Nanobody mutations against an archaeal PhoU domain-containing protein

The target is a PhoU domain-containing protein from Archaea: MLVVTMSEAPLQSAVQELKRADHSITVSLKYTRTVDVIKSIIDRLINTIDFCLEALLEHAKEEGNLSEVPKLPRLKAEKAKELFKDDSIIPDFCDFFLLLRRISKASFDRAQEFRRHVTMTAYLDTGDSVEVTIDIISDYFERTREFFNHVSRLVNSSE

The starting nanobody, numbered sequentially along its chain, is: EVQLVESGGRLVRTGGSLRLSCAASGYTSFIYDMGWFRQAPGKEREVVAAISNYRGITWYADSVKGRFTISRDNAKNTVYLQMNSLKPEDTAVYYCARNLLLGLFSTSLGGVQYWGQGTQVTVSS

Modelled complex:
């Protein structure tokens, strides 16, 4: 039977978001070095992690450890932190997810657009600022891919 | 629980060099970045250098670029700050930090999750 399980469908969506993020880093930022492209990559990483959290929570529901998967992203992160509190990666990545969402919603400045050192500077409501360059967004992408791999192993190893 | 312990601070002459070490104990997730901050008397604590955990991407404050180098030794779970061409204005307590914000260059203290106790660096004229 070639049925995609409830936990596998979100992972397929996460892979698509990762592919689009990879293309934006390797192609779009090579030719169009703007903060708009950097921000779009951040949004792709947010979507990827959101789908990974959905997969984790659907998996927990299938195992009887959760009655309902929350719809709101903050609630998904909070529930995943609770259910997977002993996992070495998941709680910290929930915090990273929420941080990326704050960065995406924040006001920001643009610097050195159309140049190698293009920089987005986001101003958080705490008074902190976060600079995102091409190297930094690439680092965020790689961390997100490792998280996807970890979630994929966890969800699939129970089969 | 994470503990950060700095060492290597001492008195050194202008133009001298010094290497600071930060030993981390406890579990450190690959998601957090490490950095060095400093606080001079009567001034606010400021970020000096940072290094990302995953790719080892480094960031430096303008005041130390070309003079300071941050590095790490994963086998020893230790982060270093090599300080060359020291100036009297480099005199400060130097703190190791772990930063949840994941920015190599956050100028705010609000994202630091764990601080070390600090090590004094004094650069004499």
């Amino acid at each position: 039977m070639l049925v995609v399980t409830m936990s596998e469908a979100p992972l397929q969506s996460a892979v698509q978001e990762l592919k689009r993020a990879d293309h934006s880093i390797t192609v779009s930022l090579k030719y169009t070095r703007t903060v708009d492209v950097i921000k779009s990559i951040i949004d792709r990483l947010i979507n990827t992690i959101d789908f990974c959290l959905e997969a984790l929570l659907e998996h927990a529901k299938e195992e009887g450890n959760l009655s309902e998967v929350p719809k709101l992203p903050r609630l998904k992160a909070e529930k995943a932190k609770e259910l997977f509190k002993d996992d070495s990666i998941i709680p910290d990545f929930c915090d990273f997810f929420l941080l990326l969402r704050r960065i995406s919603k924040a006001s920001f400045d643009r610097a050195q657009e159309f140049r190698r050192h293009v920089t987005m500077t986001a101003y958080l409501d705490t008074g902190d600022s976060v600079e995102v360059t091409i190297d930094i967004i690439s680092d965020y992408f790689e961390r997100t891919r490792e998280f996807f791999n970890h979630v994929s192993r966890l969800v699939n190893s129970s089969e | 629980e994470v503990q950060l312990v700095e060492s290597g601070g001492r008195l050194v002459r202008t133009g001298g060099s010094l290497r600071l070490s930060c030993a981390a104990s406890g579990y450190t997730s690959f998601i957090y970045d490490m950095g060095w901050f400093r606080q001079a008397p009567g001034k606010e604590r400021e970020v000096v250098a940072a290094i990302s955990n995953y790719r080892g991407i480094t960031w430096y404050a303008d005041s130390v670029k070309g003079r300071f180098t941050i590095s790490r030794d994963n086998a020893k779970n230790t982060v270093y700050l090599q300080m060359n061409s020291l100036k009297p204005e480099d005199t400060a307590v130097y703190y190791c930090a772990r930063n949840l914000l994941l920015g190599l260059f956050s100028t705010s203290l609000g994202g630091v999750q764990y601080w070390g106790q600090g090590t004094q660096v004094t650069v004499s004229s």

Every structure and outcome here reflects a computed prediction of the interface, and none comes from an experiment.

The first candidate changes the binder's CDR3, L to F at position 102 and S to I at position 106, and is predicted to be neutral. Where L102 only grazes target R143, F102 lies against target F96 and Y140 and hydrogen bonds to Y140 through its backbone. Binder I31 loses its own contact with F96, which may offset the gain, and I106 has no lasting partner. The starting design remains the parent.

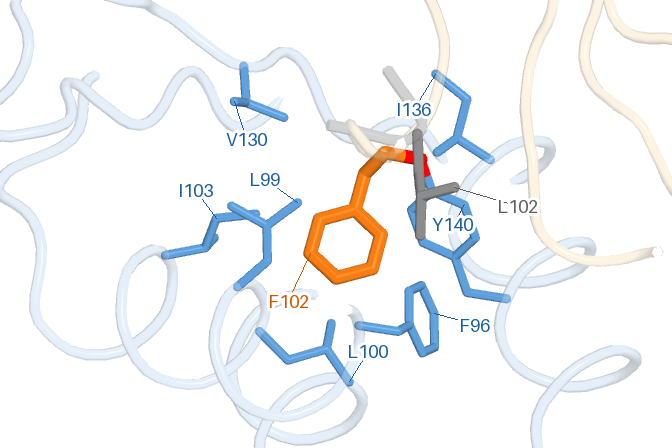
L to F at position 102 near target F96, L99, I136 and Y140, with the old side chain gray, the new one orange and target residues blue. Here and below, any dashes link polar atoms that lie close in one sampled model; only those that persist from model to model count as bonds in the text.

Mutating R to T at position 55 and F to R at position 105 is predicted to be helpful. In CDR2, binder T55 gives up a salt bridge to target E142 but stays against E142 and D139, adding a hydrogen bond to D139. Unlike the unengaged F105 in CDR3, R105 forms a salt bridge with target E131 and pairs backbone to backbone with S129. A positive charge plausibly suits this acidic strand, though either mutation could be responsible. Both are kept.

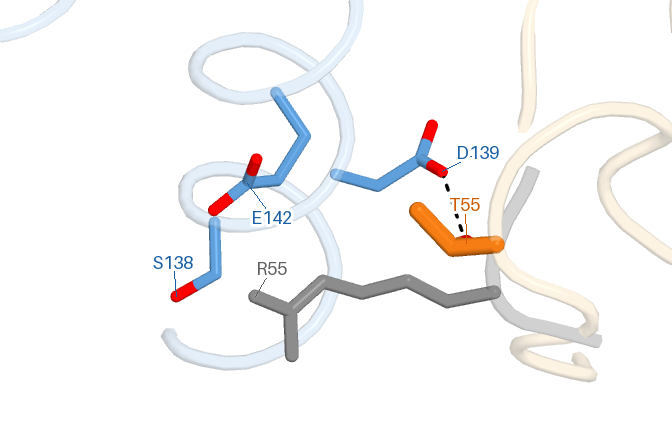
R to T at position 55, beside target S138, D139 and E142.

F to S at position 30, together with L to F at position 104, is predicted to be harmless. In CDR1, serine loses the packing of binder F30 against target I89, F93, R143 and E146, while F104 in CDR3 reaches beyond target D128 to L124 and V130. The loss and gain may cancel, or neither may matter much. The parent is unchanged.

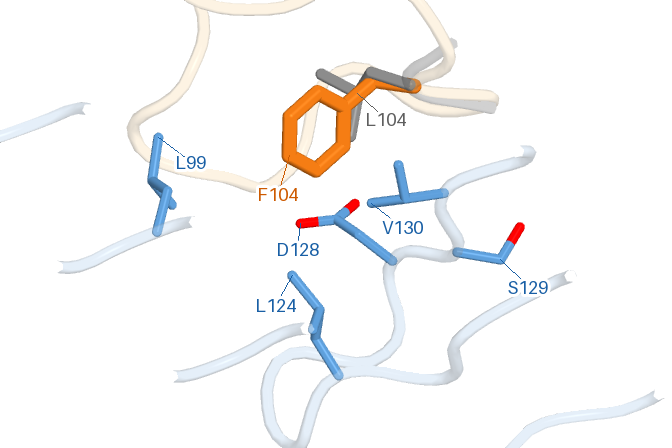
L to F at position 104, with target L124, D128, S129 and V130.

The combination of I to Y at position 31, S to W at position 52 and S to W at position 108 is predicted to be very harmful. In the parent, binder I31 sits among target D92, F93, F96 and R143, S52 hydrogen bonds to target D139 and R143, and S108 bonds to target D128. The candidate cannot be placed reliably on the target. Large rings in all three loops probably leave too little room, but no single one can be blamed, and all are dropped.

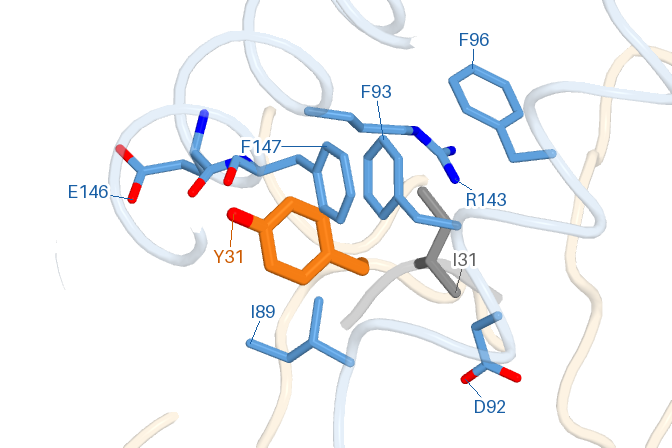
I to Y at position 31, among target D92, F93, F96 and R143.

On its own, Y to L at position 54 is predicted to be beneficial. Both CDR2 side chains rest against target E142, R143 and E146, but leucine cannot make the tyrosine's hydrogen bond to E146, and binder S52 loses its bond to R143. The contacts do not explain the gain, although a smaller aliphatic group may fit this helix face more easily. This candidate becomes the parent.

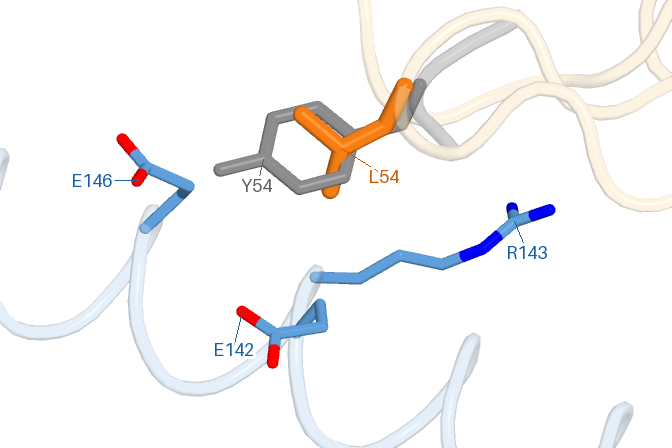
Y to L at position 54, next to target E142, R143 and E146.

A candidate with S to G at position 29, G to L at position 103 and L to D at position 109 is predicted to be strongly deleterious. Binder S29 loses its hydrogen bond to target D92, and position 103 no longer pairs with the backbone of target E131. Aspartate at 109 abandons the leucine's contacts with target L99, L124 and D128. Any of these losses could contribute, and the parent stays.

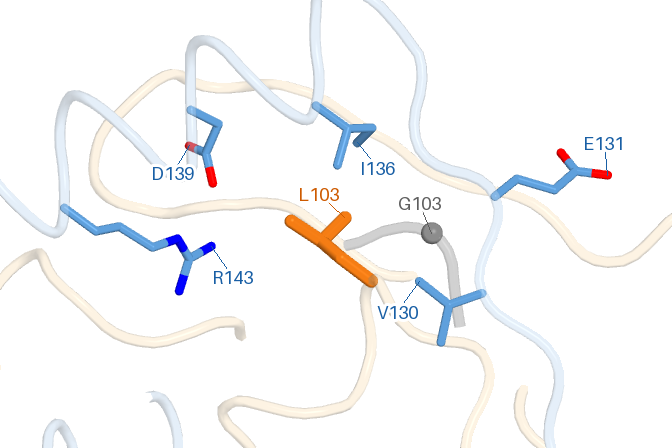
G to L at position 103, near target V130, E131, D139 and R143.

Changing S to H at position 52 and G to N at position 103 is predicted to be very harmful. The parent uses S52 to bond to target D139 and G103 to pair with the E131 backbone, whereas the candidate has no dependable modelled arrangement. Both positions may need small residues to let their loops approach the target. Neither mutation is retained.

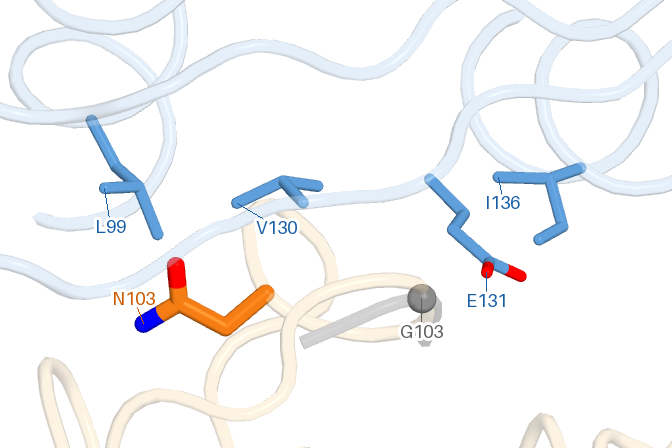
G to N at position 103, overlaid on the parent's pose, with target L99, V130, E131 and I136.

I to T at position 57 with S to G at position 106 is predicted to be helpful. In CDR2, T57 keeps the isoleucine's contact with target D135 but not with D139, and G106 gives up the serine's hydrogen bond to target D128. No new contact accounts for the improvement. A small polar residue may be more comfortable beside two aspartates, or glycine may ease a bend in CDR3. Both mutations pass into the parent.

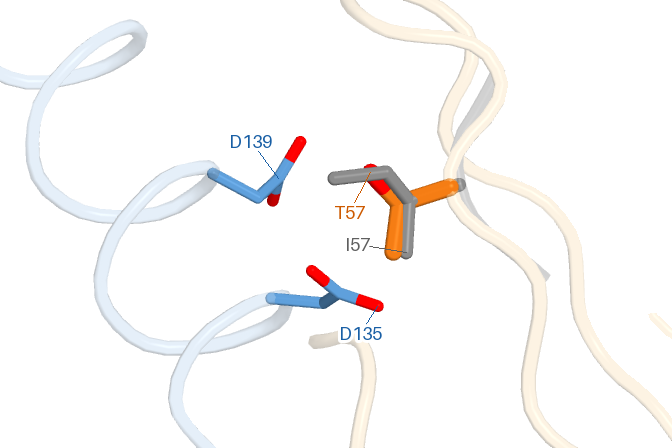
I to T at position 57, beside target D135 and D139.

The pair S to K at position 52 and T to R at position 57 is predicted to be highly deleterious. Binder K52 replaces hydrogen bonds to target D139 and R143 with a salt bridge to D139, which brings its charge close to the positive R143. Binder R57 leaves target D135 for a salt bridge with E142, and binder T55 loses its hold on D139 and E142. The new ion pairs apparently do not repay the repulsion and displacement, so the candidate is discarded.

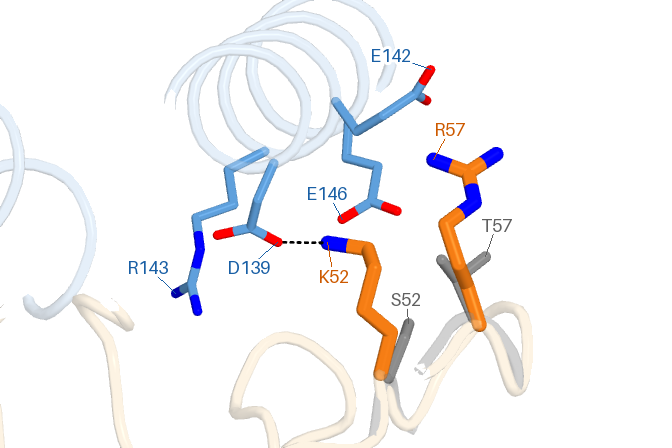
S to K at position 52 and T to R at position 57, with the parent overlaid on the new pose near target D139, E142 and R143.

Together, L to G at position 101, L to G at position 102 and T to I at position 107 are predicted to be very harmful. In the parent, L101 nestles against target F96, L99, V130 and Y140, L102 lies on target I136 and D139, and T107 only brushes target D128. No trustworthy placement emerges for the candidate. Stripping two hydrophobic side chains from CDR3, and loosening its backbone, is the likeliest cause, though the third mutation may share the blame. The parent is retained.

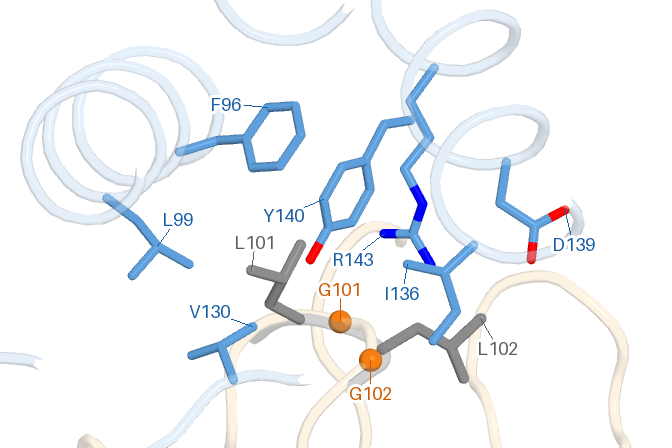
L to G at positions 101 and 102, with target F96, L99, V130, I136 and Y140.

L to Y at position 102 plus G to S at position 103 is predicted to be strongly deleterious. Binder Y102 still touches target I136 and D139 but lacks the backbone bond to Y140, while S103 meets I136 instead of pairing with E131. Binder Y32 also loses its bond to target D92. Phenylalanine at 102 is tolerated in an earlier candidate, so suspicion falls on the added hydroxyl or the missing glycine more than on the ring. Both mutations are left behind.

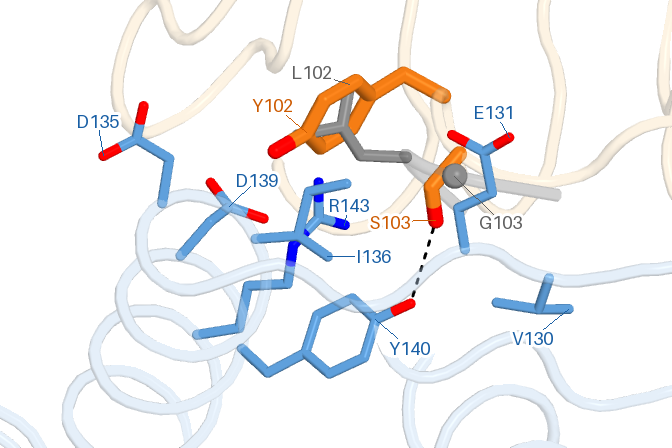
L to Y at position 102 and G to S at position 103, near target E131, I136, D139 and Y140.

Mutating L to E at position 109 and G to V at position 111 is predicted to be beneficial. Neither CDR3 residue does much directly: E109 loses the leucine's faint contact with target D128, and V111 lightly touches target L99, R102 and D128 where glycine has no regular partner. Elsewhere, binder L100 gains a backbone bond to target R143, binder L101 reaches target I103, and binder Q113 bonds to target D92. The loop may be settling better as a whole. This is the new parent.

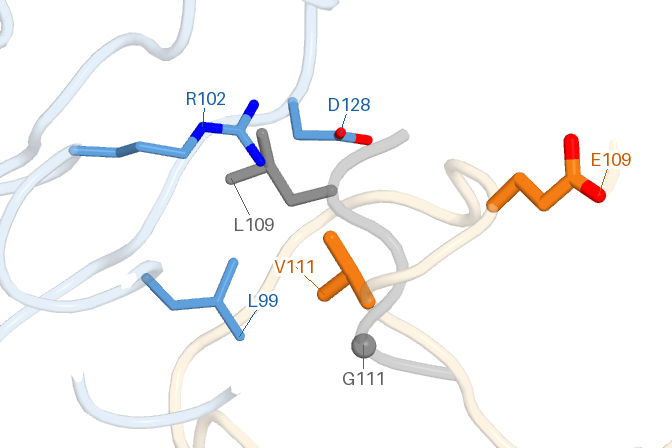
L to E at position 109 and G to V at position 111, with the parent overlaid on the new pose beside target L99, R102 and D128.

A candidate carrying T to K at position 55 and L to W at position 100 is predicted to be very harmful. Lysine stays against target D139 and E142 but forfeits the threonine's hydrogen bond. Binder W100 keeps neither the leucine's packing with target D92, D95 and L99 nor its backbone bond to R143, which suggests that tryptophan is too bulky for this spot. The parent stands.

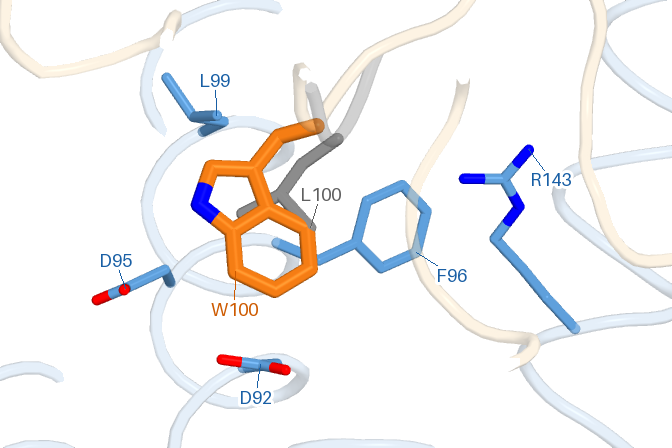
L to W at position 100, with target D92, D95, L99 and R143.

L to F at position 54, paired with T to S at position 55, is predicted to be deleterious. Binder F54 touches the same target residues as leucine. S55 keeps the hydrogen bond to target D139 but, lacking threonine's methyl group, no longer packs against D139 and E142. Either that loss or the return of an aromatic ring at 54 could be the cost, and neither mutation is adopted.

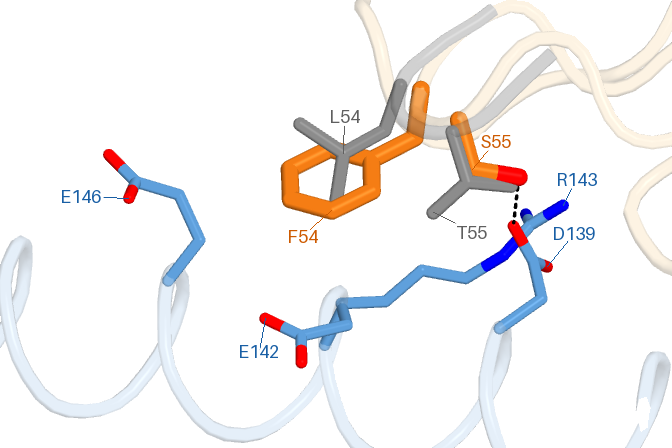
L to F at position 54 and T to S at position 55, alongside target D139, E142, R143 and E146.

Combining S to F at position 29 with T to S at position 55 is predicted to be highly harmful. Binder F29 loses the serine's slight contact with target S88 and I89, and S55 holds on to target D139 but not E142. A second setback with S55 points toward a preference for threonine, although these modest contact changes do not explain the size of the drop. The candidate is set aside.

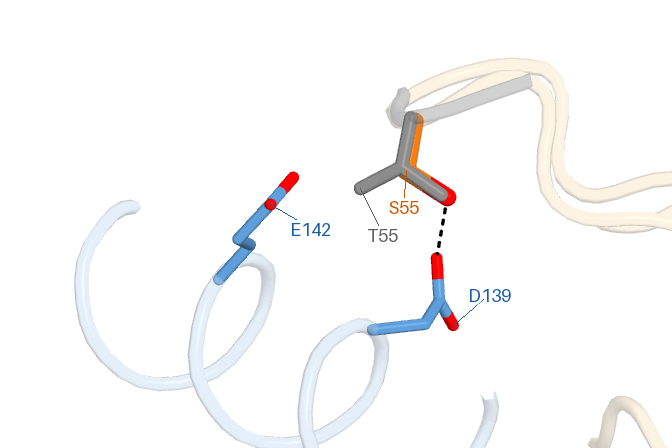
T to S at position 55, next to target D139 and E142.

The set of D to P at position 33, L to V at position 104 and S to G at position 108 is predicted to be helpful. In CDR1, P33 leans on target R143 in place of a salt bridge, while binder Y27 gains a hydrogen bond to target S88 and Y32 gains one to the backbone of target I89. V104 remains as peripheral as the leucine, and G108 bonds to target D128 through its backbone instead of a hydroxyl. Proline may shape CDR1 favorably, but its share cannot be separated. All three are carried forward.

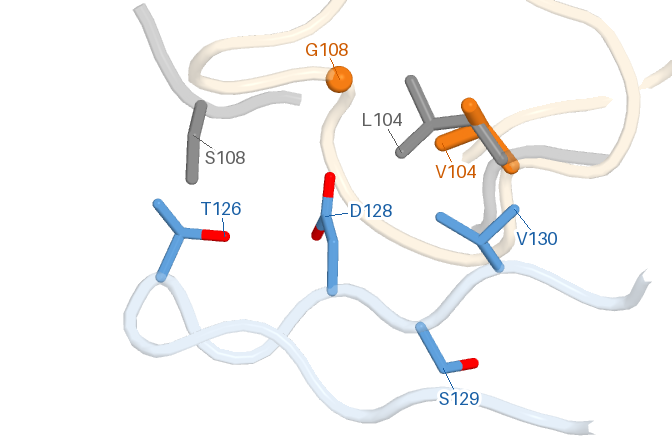
L to V at position 104 and S to G at position 108, near target T126, D128, S129 and V130.

Changing I to L at position 31 and V to L at position 111 is predicted to be neutral. Binder L31 trades target F93 for I89 while keeping E146 and the backbone bond to R143, and L111 extends from target L99 to L124 and D128. Losses elsewhere, including the bond from binder Q113 to target D92, may balance the extra packing. The parent does not change.

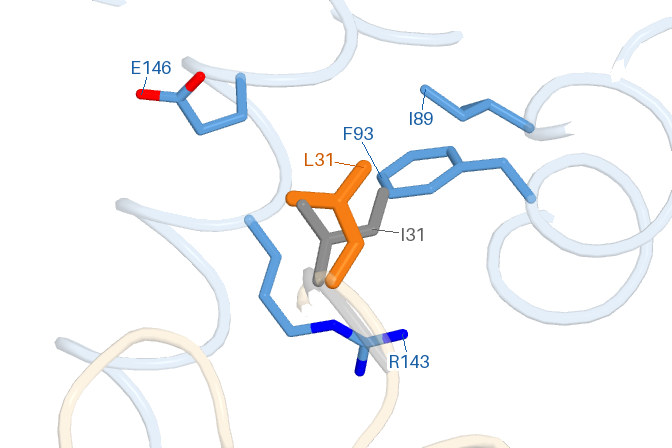
I to L at position 31, among target I89, F93, R143 and E146.

The best design overall is the candidate that introduces P33, V104 and G108, and it is predicted to be far better than the start: EVQLVESGGRLVRTGGSLRLSCAASGYTSFIYPMGWFRQAPGKEREVVAAISNLTGTTWYADSVKGRFTISRDNAKNTVYLQMNSLKPEDTAVYYCARNLLLGVRGTGEGVVQYWGQGTQVTVSS

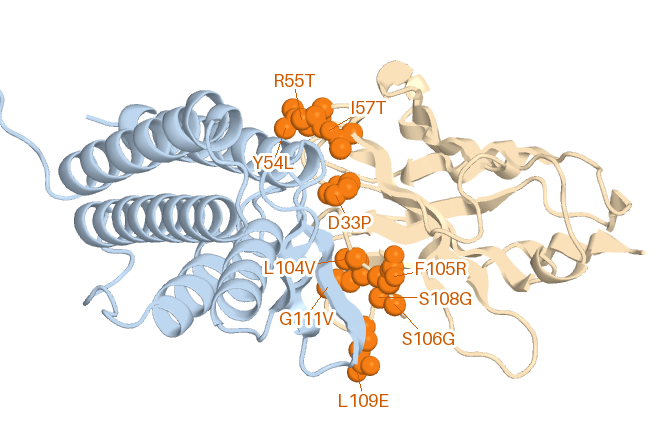
The whole final complex, with the target pale blue, the binder pale orange and the side chains that differ from the start as orange spheres.

Against this target, the predictions favor a hydrophobic center in CDR3, with leucines at binder positions 100 to 102 covering target F96, L99, V130, I136 and Y140. Beside it, they favor backbone hydrogen bonds to the target strand from D128 to E131, made by binder G103, R105 and residues 107 to 109, with the arginine also meeting the charge of E131. Along the target helix from D135 to E146, CDR2 does best with small hydroxyl side chains at 52, 55 and 57 and leucine at 54. In CDR1, Y27, I31, Y32 and P33 supply ring and aliphatic packing across both helices, while binder R98 and Q113 give target D92 polar partners.

The predictions disfavor every candidate that enlarges S52, replaces G103, trims T55 to serine, puts tryptophan at 100 or removes the side chains at 101 and 102, though each of these comes with other mutations. Long positive side chains in CDR2 also fare poorly despite the acidic surface, so close fit and preserved backbone bonds appear to matter more than extra salt bridges.